# Reshaping a nanobody against a bacterial ThiS family protein

The surface this nanobody covered on its target, a bacterial ThiS family protein, was a stretch of β-sheet with exposed hydrophobic side chains, bordered by loops offering backbone groups for hydrogen bonding. Every structure and binding effect described here was predicted by computation, not measured.

Target sequence: MPTVHFTANLQRHVACPTTTVEGATVGEVLAAVFDQNPRLRGYVLDEQGAVRKHMNVFVDGQQIRDRVGLGDAVTPASEIYVIQALSGG

Starting nanobody: QWQLVESGGGLVQAGGSLRLSCTASGFSEDDSIRAWYRQTAGNEREWVAFIFDDGFTFYAKSVKGRFTISRDNAKNTVYLQMNSLKPEDTAVYYCATYEYDEDDDTYEAYWGQGTPVTVSS

Structure prediction before any mutation:
Amino acid sequence: MPTVHFTANLQRHVACPTTTVEGATVGEVLAAVFDQNPRLRGYVLDEQGAVRKHMNVFVDGQQIRDRVGLGDAVTPASEIYVIQALSGG
Amino acid sequence: QWQLVESGGGLVQAGGSLRLSCTASGFSEDDSIRAWYRQTAGNEREWVAFIFDDGFTFYAKSVKGRFTISRDNAKNTVYLQMNSLKPEDTAVYYCATYEYDEDDDTYEAYWGQGTPVTVSS
Repeated sequence: MPTVHFTANLQRHVACPTTTVEGATVGEVLAAVFDQNPRLRGYVLDEQGAVRKHMNVFVDGQQIRDRVGLGDAVTPASEIYVIQALSGG
Repeated sequence: QWQLVESGGGLVQAGGSLRLSCTASGFSEDDSIRAWYRQTAGNEREWVAFIFDDGFTFYAKSVKGRFTISRDNAKNTVYLQMNSLKPEDTAVYYCATYEYDEDDDTYEAYWGQGTPVTVSS
């Protein structure tokens, strides 16, 4: 199962410990994360389901290319990192 | 203007160690992600490790347990300690910095020139 990590910046706003979930795309993985932690969704995705401004997702060291459809591929061995940038910096 | 200067590459026997350094200047330090990548001829760059501004580190499976990324913020320098080197670790190693671009809502990647590492059998 893919492993999802969150930066400390995001953890200051919402509890989001490292977790493992099922999924073959970034979108599937994030949906599974939000099923476990519904308060997190609004910090990561906008109302259209795209990654919010100031948020970024990396899969195995590559910044995702599909911020809207979240179709980037994920494997069971993947390490996913969800990053909140500091605003105004 | 910005600079990323890698050093520490060279020739080493299998099982040996090398320490790479990357000194950055001219970047905004907030929200930066410092990274190492490597590239062999005819292939795309392969991710090796990240270190984030909160000190969290992340490694590719092929190097986990053998390589350690660290940073010295006072020197604006990131290190890659490479132990138990194998011939398949032979590559040009690139330092990278991701800097947040508020205008584009993305991290912009900036690359060093690369430092070659050769691991002989």

Residues are numbered sequentially along each chain, not by an antibody scheme. Initially, binder Ile33, Phe50 and Tyr98 gathered around target Phe58, while framework residues Tyr37 and Trp47 met the loop at target Gly61. All mutations were in the binder, and each mutant was built on and compared with the incumbent, the best design so far.

## 1. Aspartate 54 to glycine, tyrosine 100 to histidine

This mutant was predicted to bind less avidly than the starting design. In CDR2, Asp54 had only grazed target Ala8, whereas Tyr100 in CDR3 had rested against target His54 and Ala85 and hydrogen-bonded to the His54 backbone. The mutant could not be placed reliably. Histidine may have been too short to keep that bond, although glycine could also have loosened CDR2.

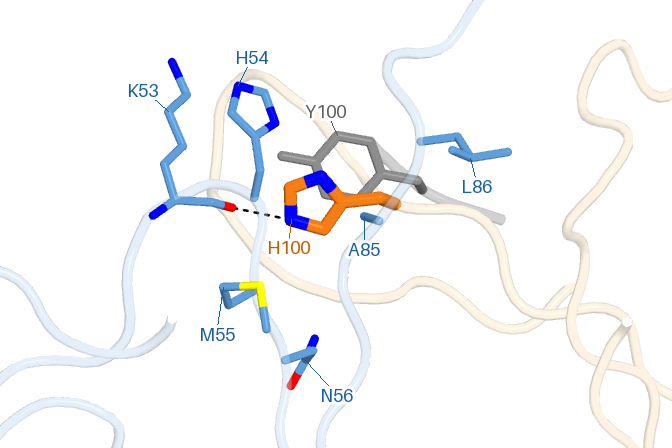
Tyrosine 100 to histidine, with the old side chain gray, the new one orange, and target residues including His54 and Ala85 blue. Only one of the repeated predictions is pictured each time, with dashes for its possible hydrogen bonds; only those that persist from model to model count as bonds in the text.

## 2. Aspartate 30 to serine, tyrosine 107 to phenylalanine

These mutations loosened the predicted grip. Binder Asp30 had made no lasting contact, while Tyr107 had touched target Asn56 and hydrogen-bonded through its own backbone to target Gln63. Phenylalanine could in principle do both, and no dependable pose emerged, so the contacts left the loss unexplained.

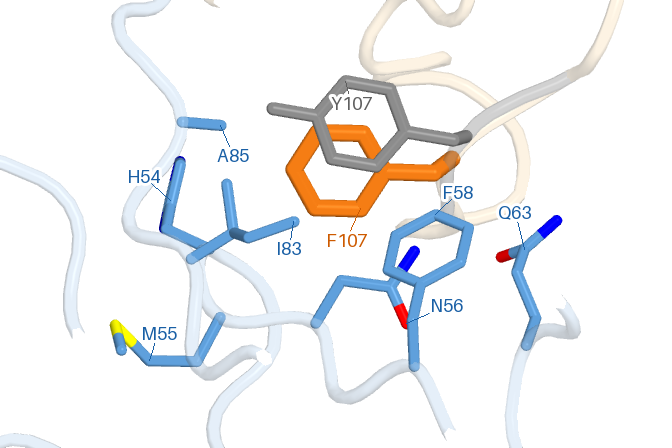
Tyrosine 107 to phenylalanine, near target Asn56, Phe58 and Gln63.

## 3. Aspartate 31 to leucine, aspartate 54 to lysine

The pair was predicted to be detrimental to binding. Asp31 in CDR1 had touched target Ala85 and hydrogen-bonded to the backbone of target Leu86, a bond no leucine side chain can make. Without a trustworthy pose, the charge reversal at binder position 54 remained another possible cause.

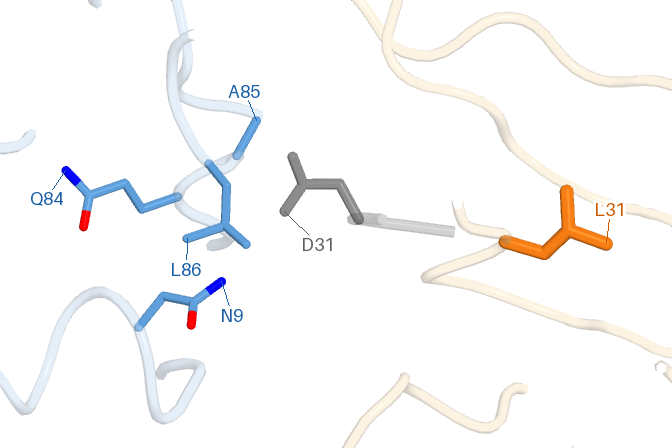
Aspartate 31 to leucine, overlaid on the earlier pose beside target Ala85 and Leu86.

## 4. Aspartate 54 to valine, tyrosine 100 to threonine

This binder was expected to hold the target less avidly than the starting design, which remained the incumbent. Its placement was uncertain, but threonine probably could not span the distance that tyrosine had covered to target His54 and Ala85. Valine's contribution could not be separated out.

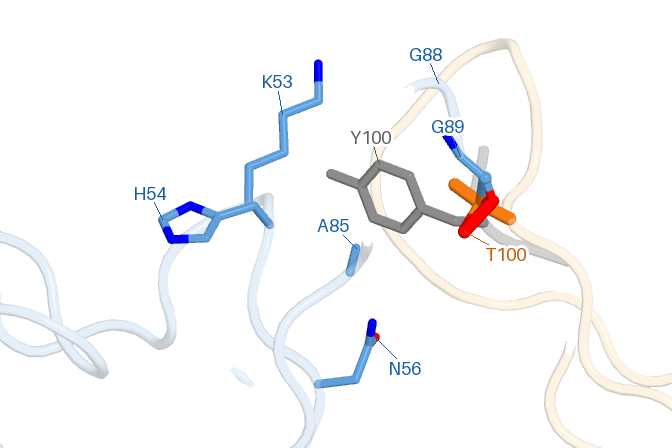
Tyrosine 100 to threonine, near target Lys53, His54 and Ala85.

## 5. Aspartate 53 to glutamate, tyrosine 98 to leucine

These changes tightened the predicted grip, and both were carried forward. Binder Asp53 had lacked a steady partner, but glutamate, one methylene longer, reached target Leu86. Leu98 kept tyrosine's contact with target Phe58, suggesting that an aliphatic side chain sufficed there. Elsewhere, binder Trp47 gained target Glu79, and binder Glu102 engaged target Lys53 and His54.

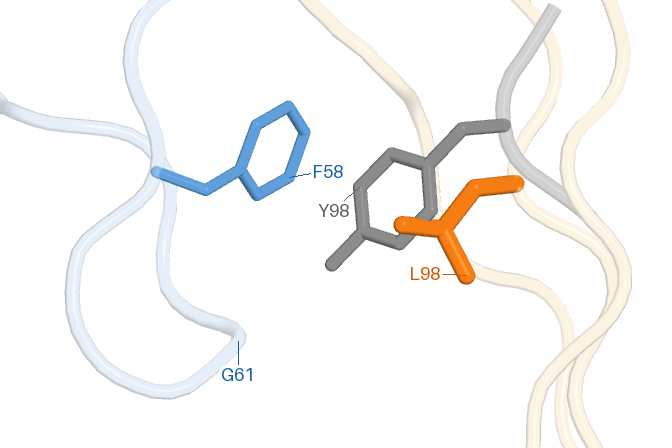
Tyrosine 98 to leucine, beside target Phe58 and Gly61.

## 6. Phenylalanine 52 to aspartate, tyrosine 107 to phenylalanine

Together these were predicted to be severely detrimental. Binder Phe52 had covered target Thr7 and Ile83, and Tyr107 had lain against target Asn56, Phe58 and Ile83. Replacing a ring with a small charged group may have cost hydrophobic contact in this setting, but there was no reliable structure to check.

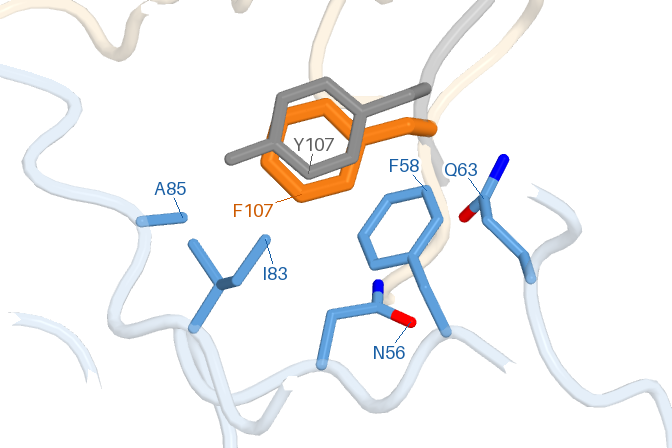
Tyrosine 107 to phenylalanine, among target Asn56, Phe58 and Ile83.

## 7. Phenylalanine 58 to isoleucine, tyrosine 107 to phenylalanine

This mutant was predicted to bind more avidly and became the incumbent. Binder Ile58 kept target His5 and Tyr81 but gave up Thr7, and neighboring binder Phe56 moved from Thr7 onto the same pair. Phe107 retained tyrosine's contacts and added packing against target Gln63, so the hydroxyl appeared dispensable. Phe107 had also featured in mutants 2 and 6, which suggested that its companion mutations mattered.

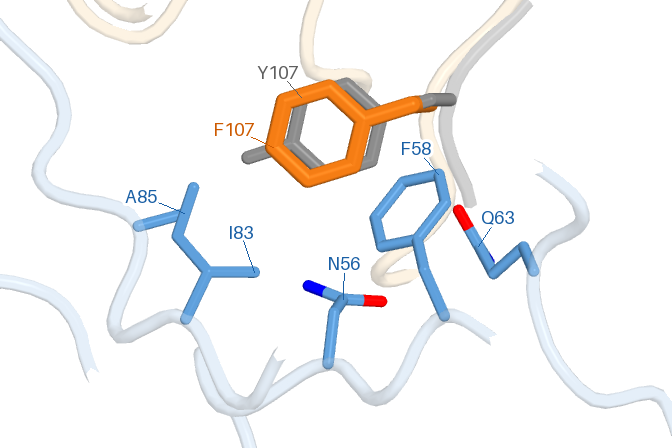
Tyrosine 107 to phenylalanine, with target Asn56, Gln63 and Ile83.

## 8. Phenylalanine 50 to tyrosine, aspartate 105 to glutamate

The predicted grip loosened greatly, leaving no credible pose. Binder Phe50 had sat against target Phe58 and Gly61, where an added hydroxyl might have lacked room or a partner. Binder Asp105 had touched target Lys53 and bonded to the backbone of target His54, a geometry that a longer side chain might have upset.

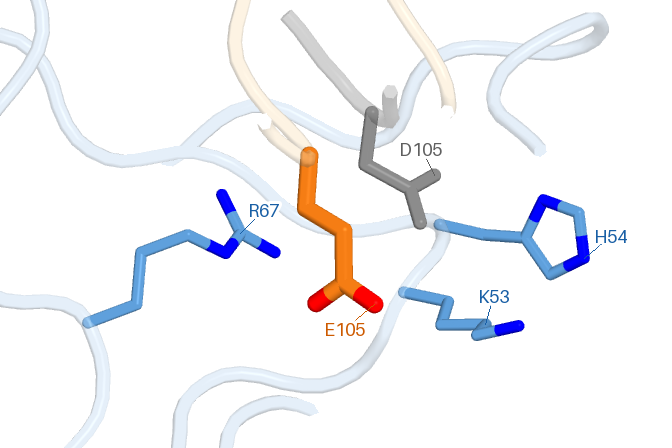
Aspartate 105 to glutamate, near target Lys53, His54 and Arg67.

## 9. Isoleucine 33 to leucine, phenylalanine 52 to aspartate

This combination was predicted to benefit binding, and both mutations were kept. Leu33 stayed on target Phe58 and exchanged target Ile83 for Tyr81. Asp52 hydrogen-bonded to that tyrosine, against which Phe52 had simply rested. Binder Phe50 also reached it, although binder Asp31 lost its bonds to the target backbone.

Asp52 had been part of the steep decline in mutant 6. There it replaced a ring lying on target Thr7 and Ile83, so its changed surroundings may explain the difference.

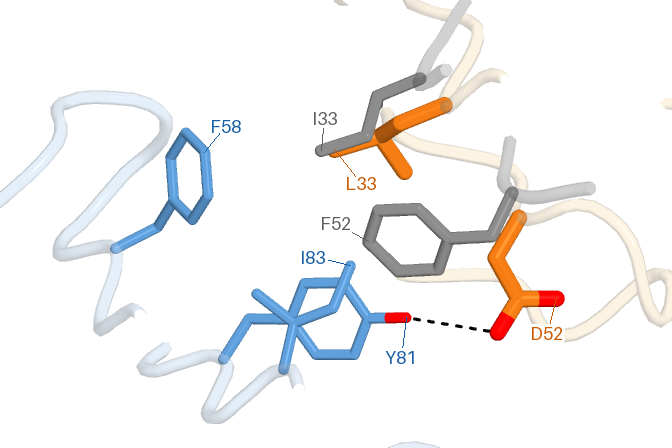
Isoleucine 33 to leucine and phenylalanine 52 to aspartate, with target Phe58, Tyr81 and Ile83.

## 10. Phenylalanine 50 to serine, phenylalanine 107 to glutamine

This binder was expected to bind far less avidly than the incumbent. Both rings had contacted target Phe58, and between them they had also covered target Tyr81, Ile83 and Ala85. No convincing pose remained, plausibly because polar side chains were poor partners for this hydrophobic patch.

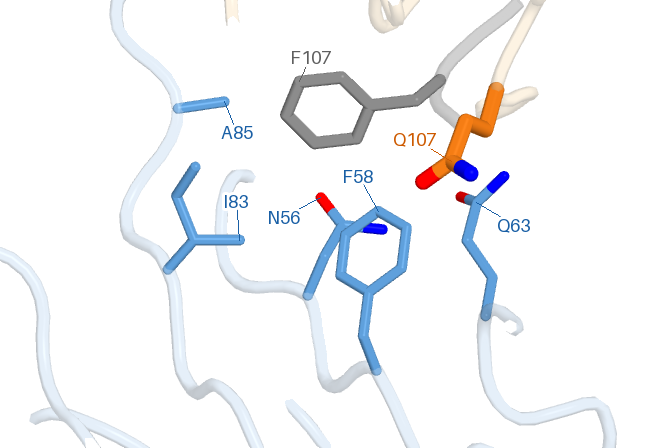
Phenylalanine 107 to glutamine, overlaid on the earlier pose near target Phe58, Ile83 and Ala85.

## 11. Glutamate 53 to serine, tyrosine 59 to glutamate

The predicted grip stayed about as it was, and the incumbent was retained. Binder Glu53 by then only brushed target Asn9, and serine found no steady partner. Position 59 skimmed target Glu79 with either side chain. Both sites seemed peripheral, and the loss of binder Glu102's hydrogen bond to target Ser87 had little apparent cost.

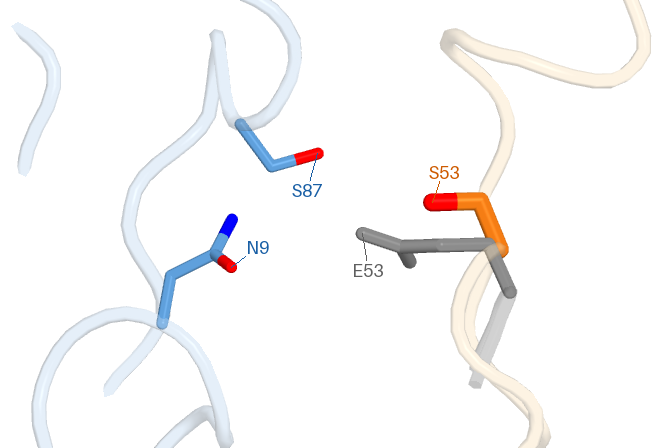
Glutamate 53 to serine, near target Asn9 and Ser87.

## 12. Leucine 33 to glycine, leucine 98 to asparagine

These mutations were predicted to be highly damaging to binding. Both leucines had pressed against target Phe58, with Leu33 also meeting target Tyr81. The mutant's position was unresolved, but removing one side chain and making the other polar probably dismantled that nonpolar cluster.

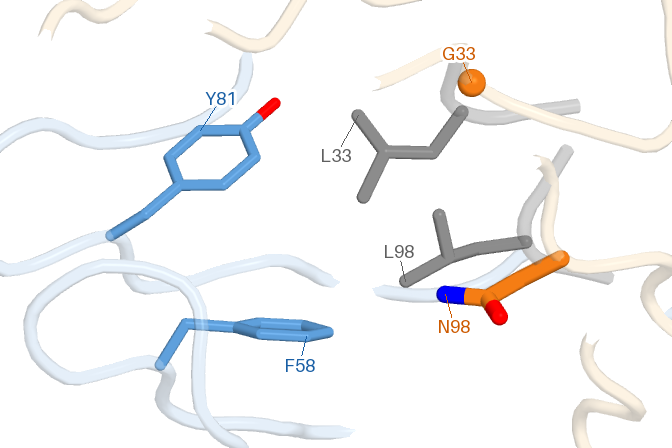
Leucine 33 to glycine and leucine 98 to asparagine, overlaid on the earlier pose beside target Phe58 and Tyr81.

## 13. Serine 32 to valine, alanine 109 to methionine

This mutant was predicted to bind more avidly and replaced the incumbent. Neither original residue had held a steady contact. Val32 now met target Ile83 and Ala85, while Met109 joined the group around target Phe58. The added hydrophobic coverage apparently outweighed the hydrogen bonds to target His54 that binder Tyr100 and Asp105 lost.

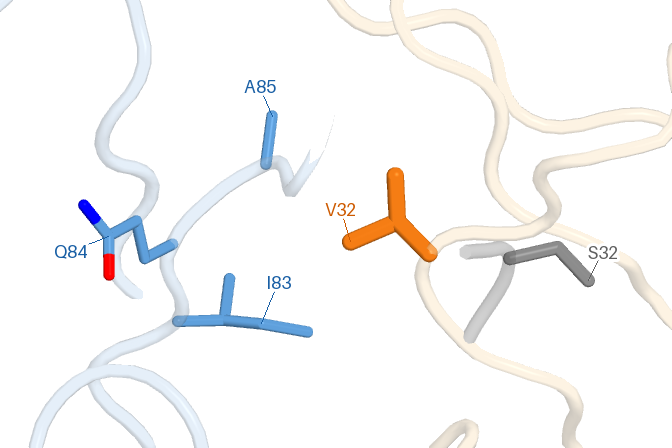
Serine 32 to valine, with the old binder overlaid on the new pose near target Ile83 and Ala85.

## 14. Aspartate 52 to leucine, phenylalanine 107 to serine

These changes sharply weakened the predicted grip. Leu52 touched target Thr7 but forfeited the bond to target Tyr81. Ser107 hydrogen-bonded to target Asn56, probably a poor return for a ring that had spanned target His54, Met55, Asn56 and Ala85. Despite some new contacts elsewhere, binder Val32 and Leu33 both lost target Ile83.

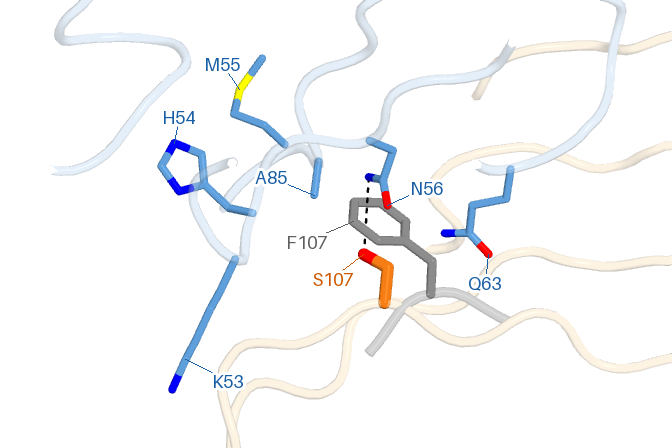
Phenylalanine 107 to serine, among target His54, Met55, Asn56 and Ala85.

## 15. Aspartate 54 to glutamate, glutamate 108 to aspartate

The pair was predicted to be roughly neutral and was not kept. Like the aspartate it replaced, Glu54 touched target Ala8 and formed a salt bridge with target Arg12, suggesting that either acid could serve. Binder position 108 had no lasting contact before or after.

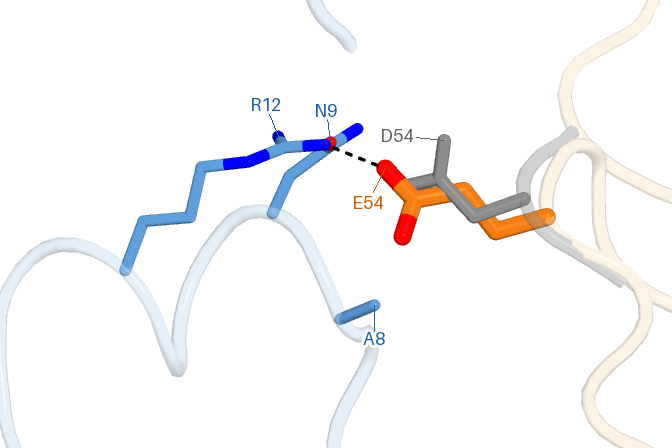
Aspartate 54 to glutamate, beside target Ala8, Asn9 and Arg12.

## 16. Glutamate 53 to phenylalanine, isoleucine 58 to histidine

This binder was expected to bind less avidly than the incumbent. Phe53 touched target Leu86 as glutamate had, and His58 kept target His5 and Tyr81 while adding a hydrogen bond to His5. The cost may have arisen nearby: binder Asp52 lost its bond to target Tyr81, and binder Leu33 left target Phe58.

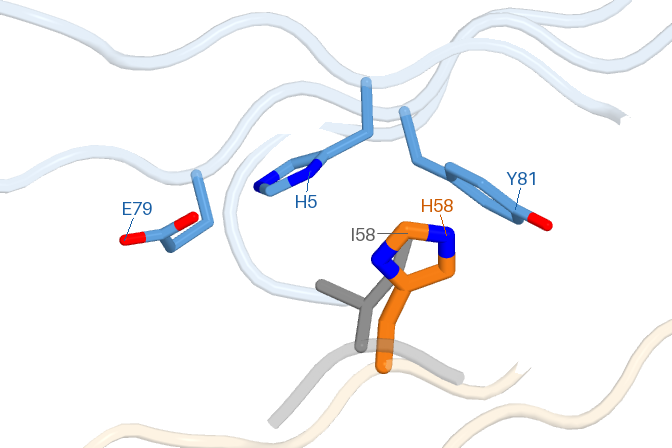
Isoleucine 58 to histidine, near target His5, Glu79 and Tyr81.

## What this target wants from a binder

The best design was mutant 13, which also inherited the changes from mutants 5, 7 and 9. It was predicted to bind far better than the start, with moderate confidence in its modelled interface.

Final sequence: QWQLVESGGGLVQAGGSLRLSCTASGFSEDDVLRAWYRQTAGNEREWVAFIDEDGFTIYAKSVKGRFTISRDNAKNTVYLQMNSLKPEDTAVYYCATLEYDEDDDTFEMYWGQGTPVTVSS

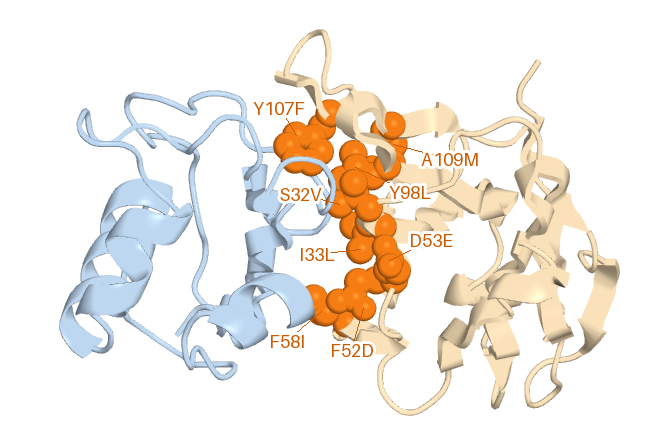
The final complex, with the target pale blue, the binder pale orange, and side chains that differ from the start as orange spheres.

The predictions favored hydrophobic coverage of target Phe58, Tyr81, Ile83 and Ala85. The binder supplied it through aliphatic side chains at 32, 33, 58 and 98, methionine at 109, and aromatic rings at 50, 56, 100 and 107. Around this core, the favored design paired binder Asp52 with target Tyr81 and an acid at 54 with target Arg12, while the unmutated framework residues Tyr37 and Trp47 held the target's Gly61 loop.

The predictions disfavored mutants with small or polar replacements at binder positions 33, 50, 98 and 107, shorter side chains at 100, or no acid at 54. Because mutations came in pairs, these preferences remain inferences. Overall, the models favored preserving and extending the nonpolar core, and avoiding new hydrogen bonds that came at its expense.